# Reading the interface of a minibinder against an N-acetylserotonin O-methyltransferase-like protein

The target is N-acetylserotonin O-methyltransferase-like protein isoform X2, from Apocrita.

Target sequence: MLESTVQVLASGRTILASGSPRRQDIMRHLRINAEVVPSLYDEKLDRSKYKGHGEYVQDIAKYKVHEVYERLKGDLVPPSLIIGGDTMVTMGDVIYGKPRSEVEAFQMLSSLANKQHIVYTGVCLKTPKSELQFYEAAKVKFGDISEKQIREYIKTGIKQEATVFRV

Starting binder sequence: MFSFDPEELERRIERVRAGLEGREPSEEDLEELREVLRYYLKDNERLAEIRRNAERFPPEEQLTAIFEYVMLDD

Backbone model:
Amino acid sequence: MLESTVQVLASGRTILASGSPRRQDIMRHLRINAEVVPSLYDEKLDRSKYKGHGEYVQDIAKYKVHEVYERLKGDLVPPSLIIGGDTMVTMGDVIYGKPRSEVEAFQMLSSLANKQHIVYTGVCLKTPKSELQFYEAAKVKFGDISEKQIREYIKTGIKQEATVFRV
Amino acid sequence: MFSFDPEELERRIERVRAGLEGREPSEEDLEELREVLRYYLKDNERLAEIRRNAERFPPEEQLTAIFEYVMLDD
């Protein structure tokens, strides 16, 4: 116990407040040794109170980080840094979330395929004394993909992922 | 609008890691981490791979990339 406590204090305790494989990959590229603690924050922010998607998504990231911080701040060795984020795929005012059915998956993939859209990612970096939030936006366009190809993908492809629909 | 420079990105990554190995990161450490994260968020390898796949690979691989991009980011 004493050796573990001293070791963690000496190296700091960095938390990734996300189960996202993509965010875990970013931590790996940065060679940051982050403990994965997915946030339990339920996204209840009112989108209409925000001027744009970026400001909205960075506050969601902030509240995800705050939820994890509140759970862990009383630990014997509390977090020295929590990193969290939220990502939104958008087209104009439309926000695409995880589809809940094959019908929703088809509608989403059909809307995103062959079209330009904007991906917003909000980030919150929190220490016990400081907090920094920001967002980034990326333009994305996928190639020509037919309705038949989308339907075939839904039949065969989406069952291979652990976090795909409640199928 | 940051140009990609692999040697400069690597130096920035090392500064970020050094800031995380001690006590609580400073505000300057957080600002450096933000700049490194922006490289990965704005024009990351995932987006570049999607563009290459659209030109060279079957549509099912493109659909997988779209789906993973949407489904696996929370």

All structures here are computed rather than measured, and each verdict on binding is a prediction drawn from a modelled interface.

## The loop after helix 1 and the C-terminal end

The first mutant combines p.Pro25Tyr, in the loop after binder helix 1, with p.Val70Phe in helix 4, and it is predicted to impair binding. Pro25 rests against target Ser80, Leu81 and Thr127. Tyrosine gives up Ser80, while binder Glu24 loses its hydrogen bond to target Thr127. Phe70 keeps valine's partners, target Val89 and Met108, and also reaches the target loop from Tyr96 to Pro99. Proline's rigidity may help position the binder loop, but either edit could be responsible, and both are dropped.

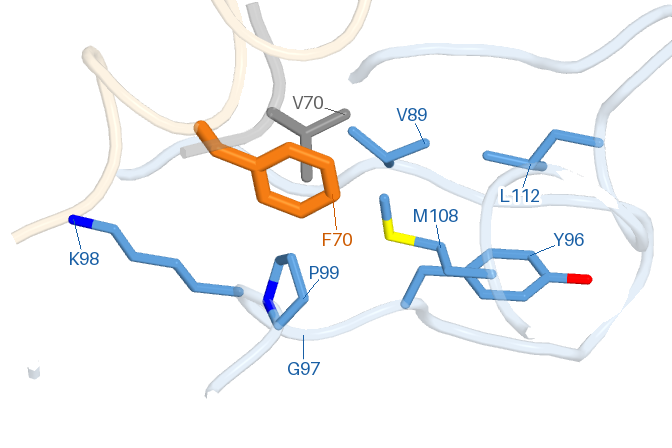
Close-up of p.Val70Phe, with the old side chain in gray, the new one in orange and target residues including Val89, Tyr96, Pro99 and Met108 in blue. These views use one predicted model apiece and draw its polar contacts as dashes; the text counts only contacts that most of the models share.

At the binder's C-terminus, p.Asp74Asn leaves predicted binding about the same. Aspartate forms a hydrogen bond with target Ser18 and a salt bridge with target Arg23. Neutral asparagine loses both, retaining only a backbone hydrogen bond to target Lys64. Polar contacts at a chain end may be worth little once the cost of shedding water is paid. The starting sequence remains the best design so far.

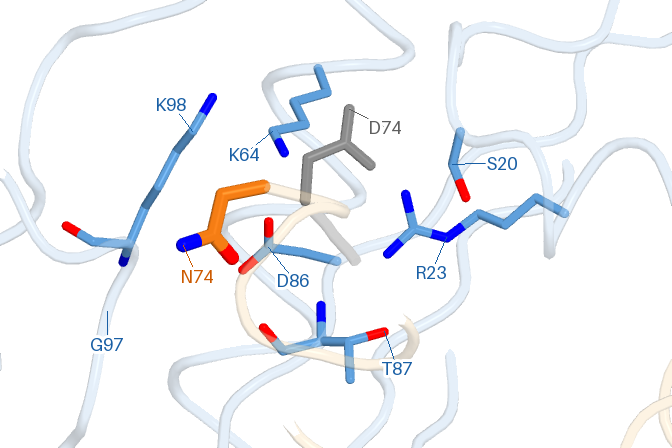
The p.Asp74Asn edit, with target residues including Ser20, Arg23 and Lys64.

## Helix 2, its neighbours and the acidic tail

Pairing p.Leu20Arg in helix 1 with p.Lys42Met in helix 2 gives a mutant that underperforms in silico. Leu20 lies against hydrophobic target Ile32 and Leu81, whereas the charged arginine finds no lasting partner. Met42 touches target Glu136 and Ala137 but cannot reproduce lysine's salt bridge to Glu136. Helix 1 also loses contacts with target Leu30 and Arg31. Each edit plausibly removes a good chemical match, so the blame cannot be divided, and neither is kept.

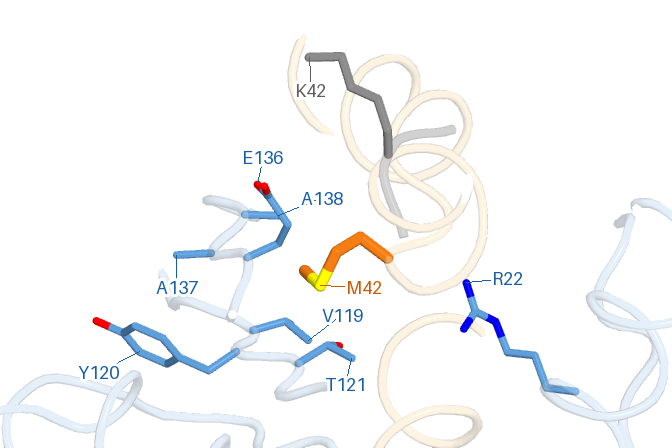
The p.Lys42Met edit near target Glu136 and Ala137, with the old binder superimposed on the new pose.

With p.Tyr40Phe in helix 2, the modelled interface holds steady. Removing the hydroxyl costs the contact with target Ile26, but the ring still leans on target His29 and Leu30. That suggests the ring does most of the work in this pose. Tyr40 stays.

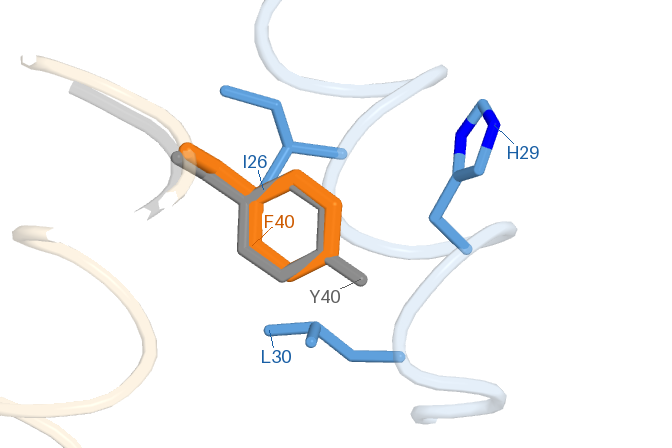
The p.Tyr40Phe edit beside target Ile26, His29 and Leu30.

Back in the tail, p.Asp73Asn is expected to neither help nor hurt. These similarly shaped side chains both sit against target Thr87, so the charge seems dispensable in this arrangement. The edit is not carried forward.

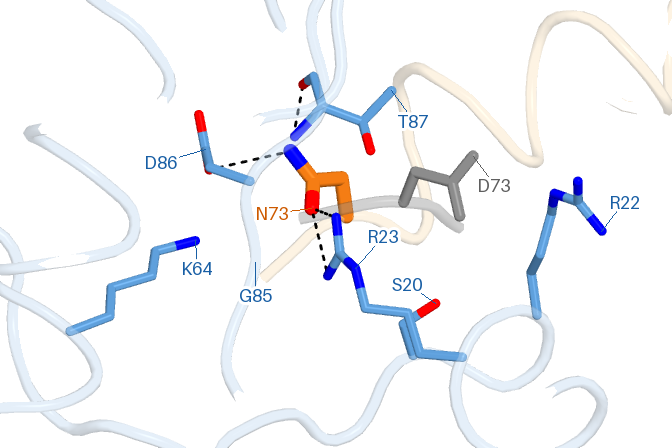
The p.Asp73Asn edit, with target residues including Arg22, Arg23 and Thr87.

The helix 2 edit p.Lys42Arg performs on a par with the best design so far in silico. Arginine lies along target Glu136 and forms a salt bridge with it, just as lysine does. Either positive side chain appears to suit this acidic partner, and Lys42 is retained.

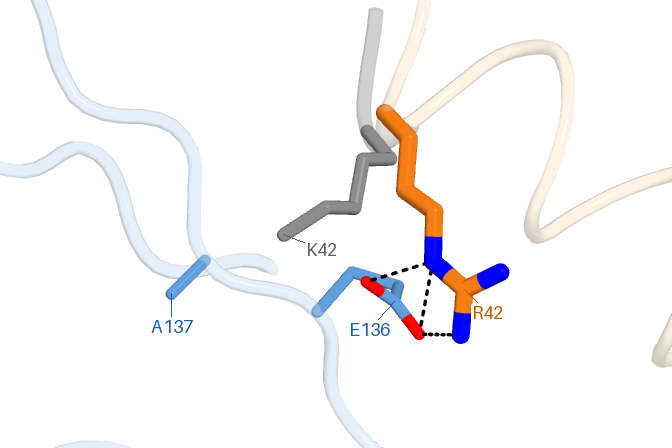
The p.Lys42Arg edit next to target Glu136 and Ala137.

Predicted binding is also essentially unchanged by p.Glu27Pro, near the start of helix 2. Glutamate and proline both merely graze target Ser130. A helix's first turn usually tolerates proline, and there is little interface here to disturb. The starting design stays in place.

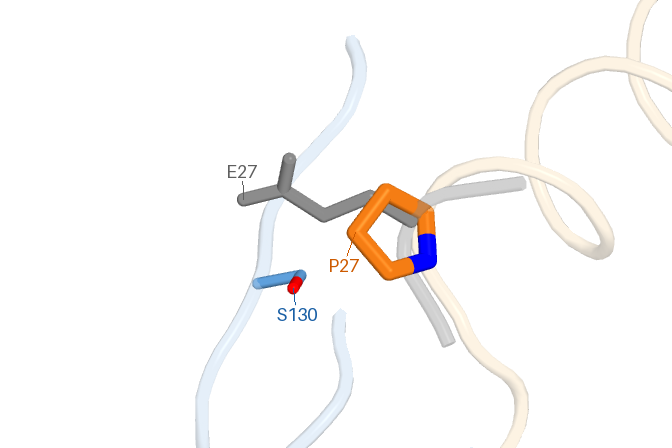
The p.Glu27Pro edit, shown with target Ser130.

## The turn into helix 3 and the surrounding helices

Next come p.Asn44Ile, in the loop after helix 2, and p.Ala48Pro, at the start of helix 3, which together are predicted to improve binding. Asn44 only brushes target Arg22, whereas isoleucine makes a hydrophobic contact with target Val140. Ala48 has no consistent partner, whereas proline meets target His29.

The binder also shifts on the target. Its Arg38 gains a hydrogen bond to the backbone of target Tyr135, and its Tyr40 gains one to target His29, although some contacts go, including that of binder Leu33 with target Ile83. A new hydrophobic anchor and a stiffer helix start could explain the gain, but neither edit is tested alone. Both are carried forward in the new best design so far.

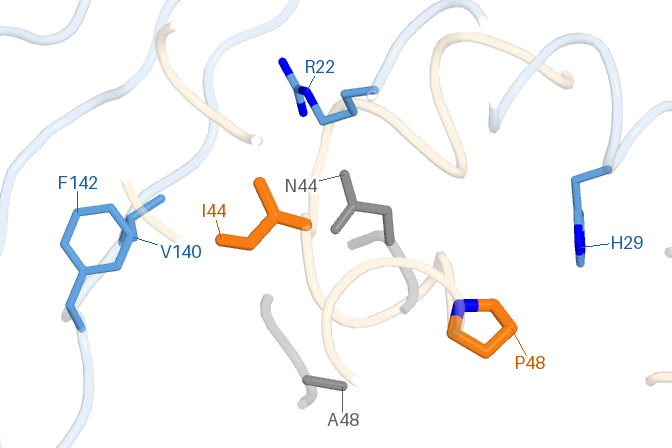
The p.Asn44Ile and p.Ala48Pro edits, with target Arg22, His29, Val140 and Phe142.

When p.Leu37Val in helix 2 and p.Glu68Lys in helix 4 are added to that design, the modelled interface deteriorates. Valine still reaches target Phe134, as leucine does. Glu68 hydrogen bonds to target Thr163 and the backbone of target Phe165, and lysine trades these bonds for a salt bridge with target Glu161. That may be a poor exchange, or the shorter valine may fit less snugly. Both edits are discarded.

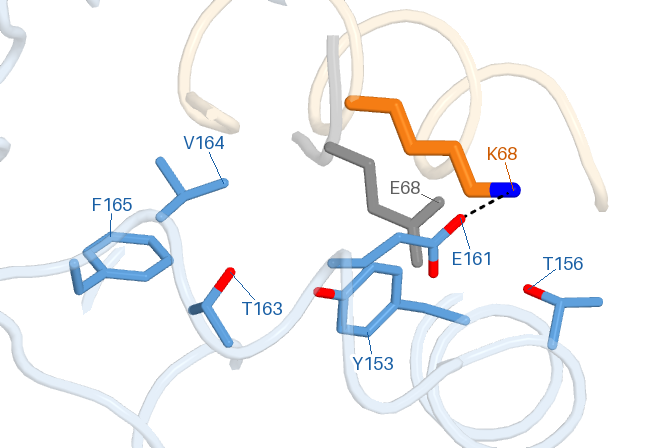
The p.Glu68Lys edit, with target residues including Glu161, Thr163, Val164 and Phe165.

A mutant carrying p.Leu33Phe in helix 2 and p.Phe67Met in helix 4 comes out about level in silico. Phe33 extends leucine's contact with target Leu125 to target Met27, Ile32 and Ile83. Met67 keeps target Phe142 but exchanges target Leu109 and Leu112 for Val89. A gain and a loss might cancel, or both sites may simply accept different hydrophobic shapes. Neither edit is adopted.

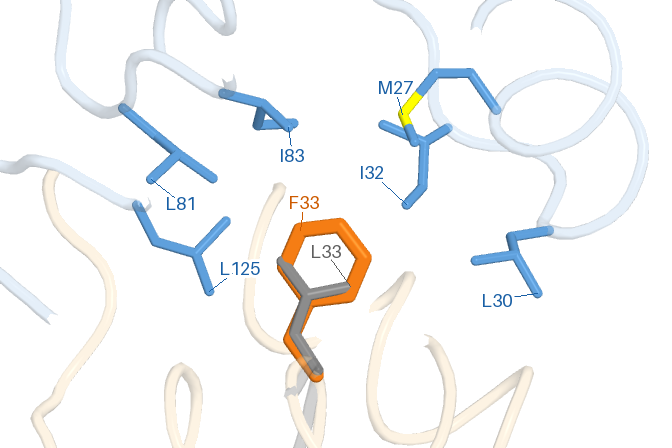
The p.Leu33Phe edit among target residues including Met27, Ile32, Ile83 and Leu125.

The combination of p.Ile13Leu in helix 1 and p.Arg34Lys in helix 2 is expected to hurt. Binder position 13 still touches target Leu30, and position 34 still lies across target Leu132 and Phe134. Elsewhere, binder Leu47 parts from target Asp25, while binder Arg17 gains a hydrogen bond to the backbone of target Leu30. These contacts do not clearly explain the decline. Ile13 and Arg34 remain.

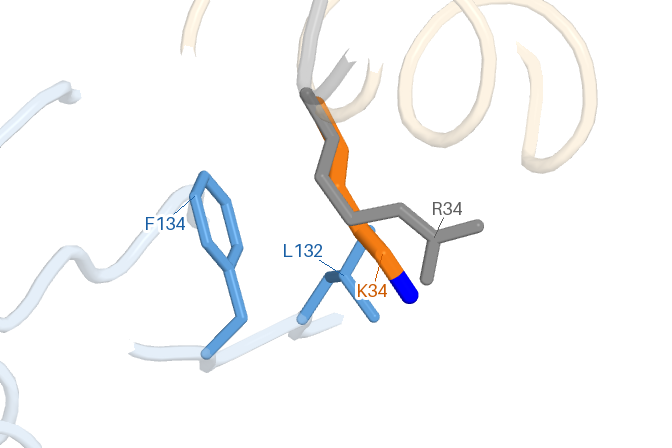
The p.Arg34Lys edit alongside target Leu132 and Phe134.

## Helix 3 and the charged side chains

The single edit p.Ile50Ala, in helix 3, outperforms the best design so far in silico. Although Ile50 touches target Phe142 in the starting design, it has no stable partner in the shifted pose, and alanine has none either. The contacts change in helix 4, where binder Leu63 gains target Phe142, binder Phe67 trades target Leu109 for Val89, and binder Val70 moves from target Val119 to Arg22. The benefit is therefore probably indirect, with the smaller side chain perhaps letting helix 4 settle differently. Ala50 is kept along with Ile44 and Pro48.

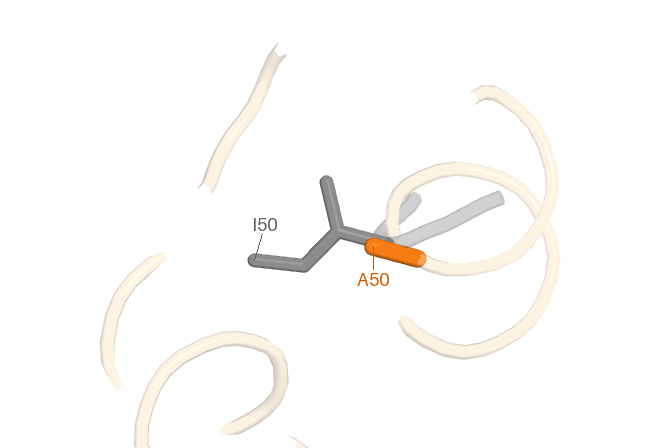
The p.Ile50Ala edit, with no target residue near enough to draw.

Introducing p.Glu10Thr in helix 1 and p.Arg23Glu in the following loop is predicted to impair binding. Threonine loses glutamate's salt bridge to target Arg31 and finds no replacement. Binder Arg23 only skims target Gly12 and Ser80, while Glu23 makes a backbone hydrogen bond to target Ser11. Binder Ile13, Arg17 and Leu20 let go of target Leu30, Arg31 and Ile32, respectively. The salt bridge may help hold helix 1 in place, though this pair cannot establish that. Both edits are left behind.

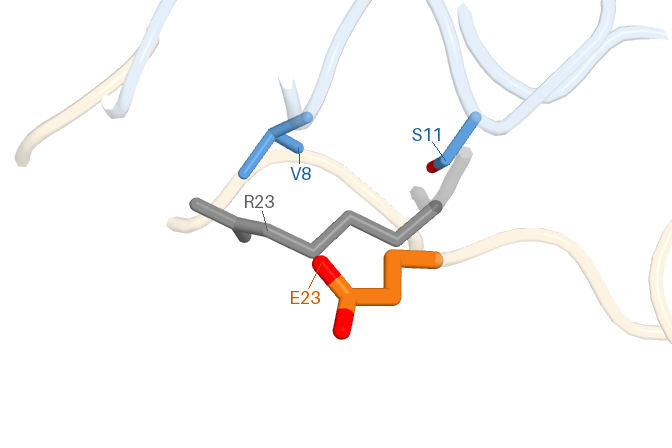
The p.Arg23Glu edit, shown with target Val8 and Ser11.

With p.Glu31Leu in helix 2 and p.Glu49Leu in helix 3, the modelled interface deteriorates. Binder position 31 hardly reaches target Leu132 with either side chain. Glu49 sits against target Asp25 and His29, but leucine leaves them and only brushes target Arg22. The pose shifts, and binder Leu47 loses Asp25 and His29 too, while helix 4 picks up some hydrophobic contacts. Neither new leucine finds a pocket, which suggests that these sites have little use for hydrophobicity. The glutamates stay.

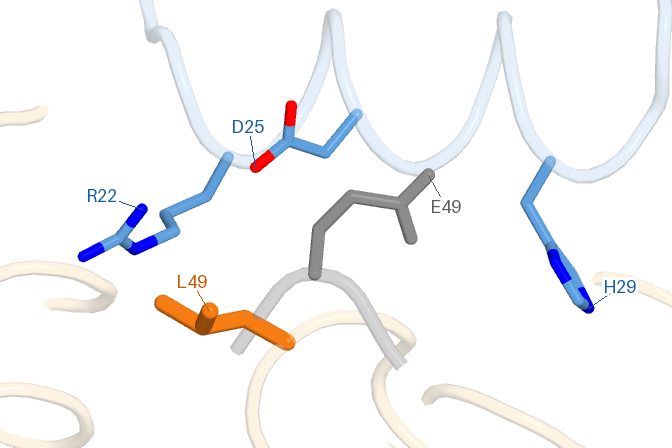
The p.Glu49Leu edit, with target Arg22, Asp25 and His29.

On its own, p.Arg38Phe in helix 2 is expected to hurt severely. Arginine lies against target Phe134, hydrogen bonds to the backbone of target Tyr135 and forms a salt bridge with target Glu136. Phenylalanine touches Phe134 and Glu136 but can supply neither polar interaction. Farther away, binder Ile44 loses target Val140 and binder Phe57 loses target Tyr153, so the arginine probably helps position much of the binder. Arg38 is retained.

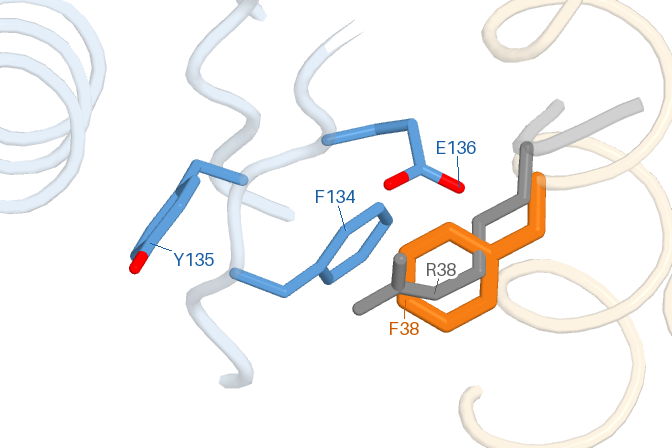
The p.Arg38Phe edit beside target Phe134, Tyr135 and Glu136.

## The whole interface

The best design overall carries p.Asn44Ile, p.Ala48Pro and p.Ile50Ala. It far outperforms the starting design in silico, and its interface is predicted with confidence.

Final binder sequence: MFSFDPEELERRIERVRAGLEGREPSEEDLEELREVLRYYLKDIERLPEARRNAERFPPEEQLTAIFEYVMLDD

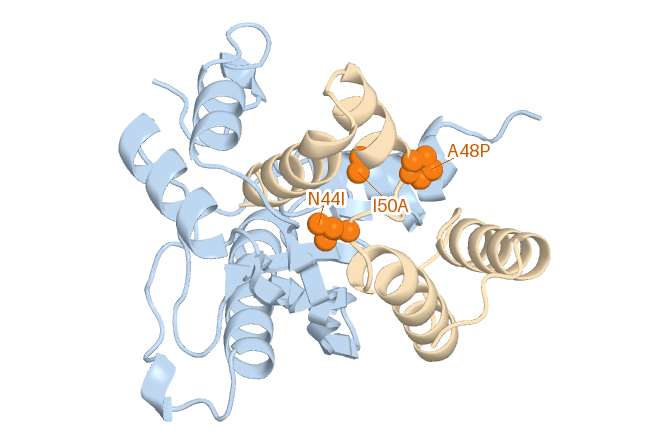
The whole final complex, with the target in pale blue, the binder in pale orange and the side chains that differ from the start as orange spheres.

The predictions favor a binder with broad hydrophobic contact and well-placed complementary charges. The clearest case is binder Arg38, whose long, positive side chain engages target Phe134 through Glu136. Lysine or arginine at binder position 42 also suits target Glu136. Paired edits give weaker support for binder Glu10 facing target Arg31, binder Glu49 near target His29 and binder Glu68 near target Thr163.

For nonpolar contact, the models favor binder Leu20 and Pro25 around target Leu81, a ring at binder position 40 against target His29 and Leu30, and hydrophobic side chains at binder positions 33 and 67. They prefer binder Ile44 and Pro48 together, meeting target Val140 and His29, and a small residue at binder position 50, away from direct contact.

The predictions argue most strongly against replacing Arg38 with a nonpolar ring. More tentatively, they disfavor putting a charge against target Ile32 and Leu81, reversing the charge at binder position 68, and adding hydrophobic side chains where the target offers no pocket for them.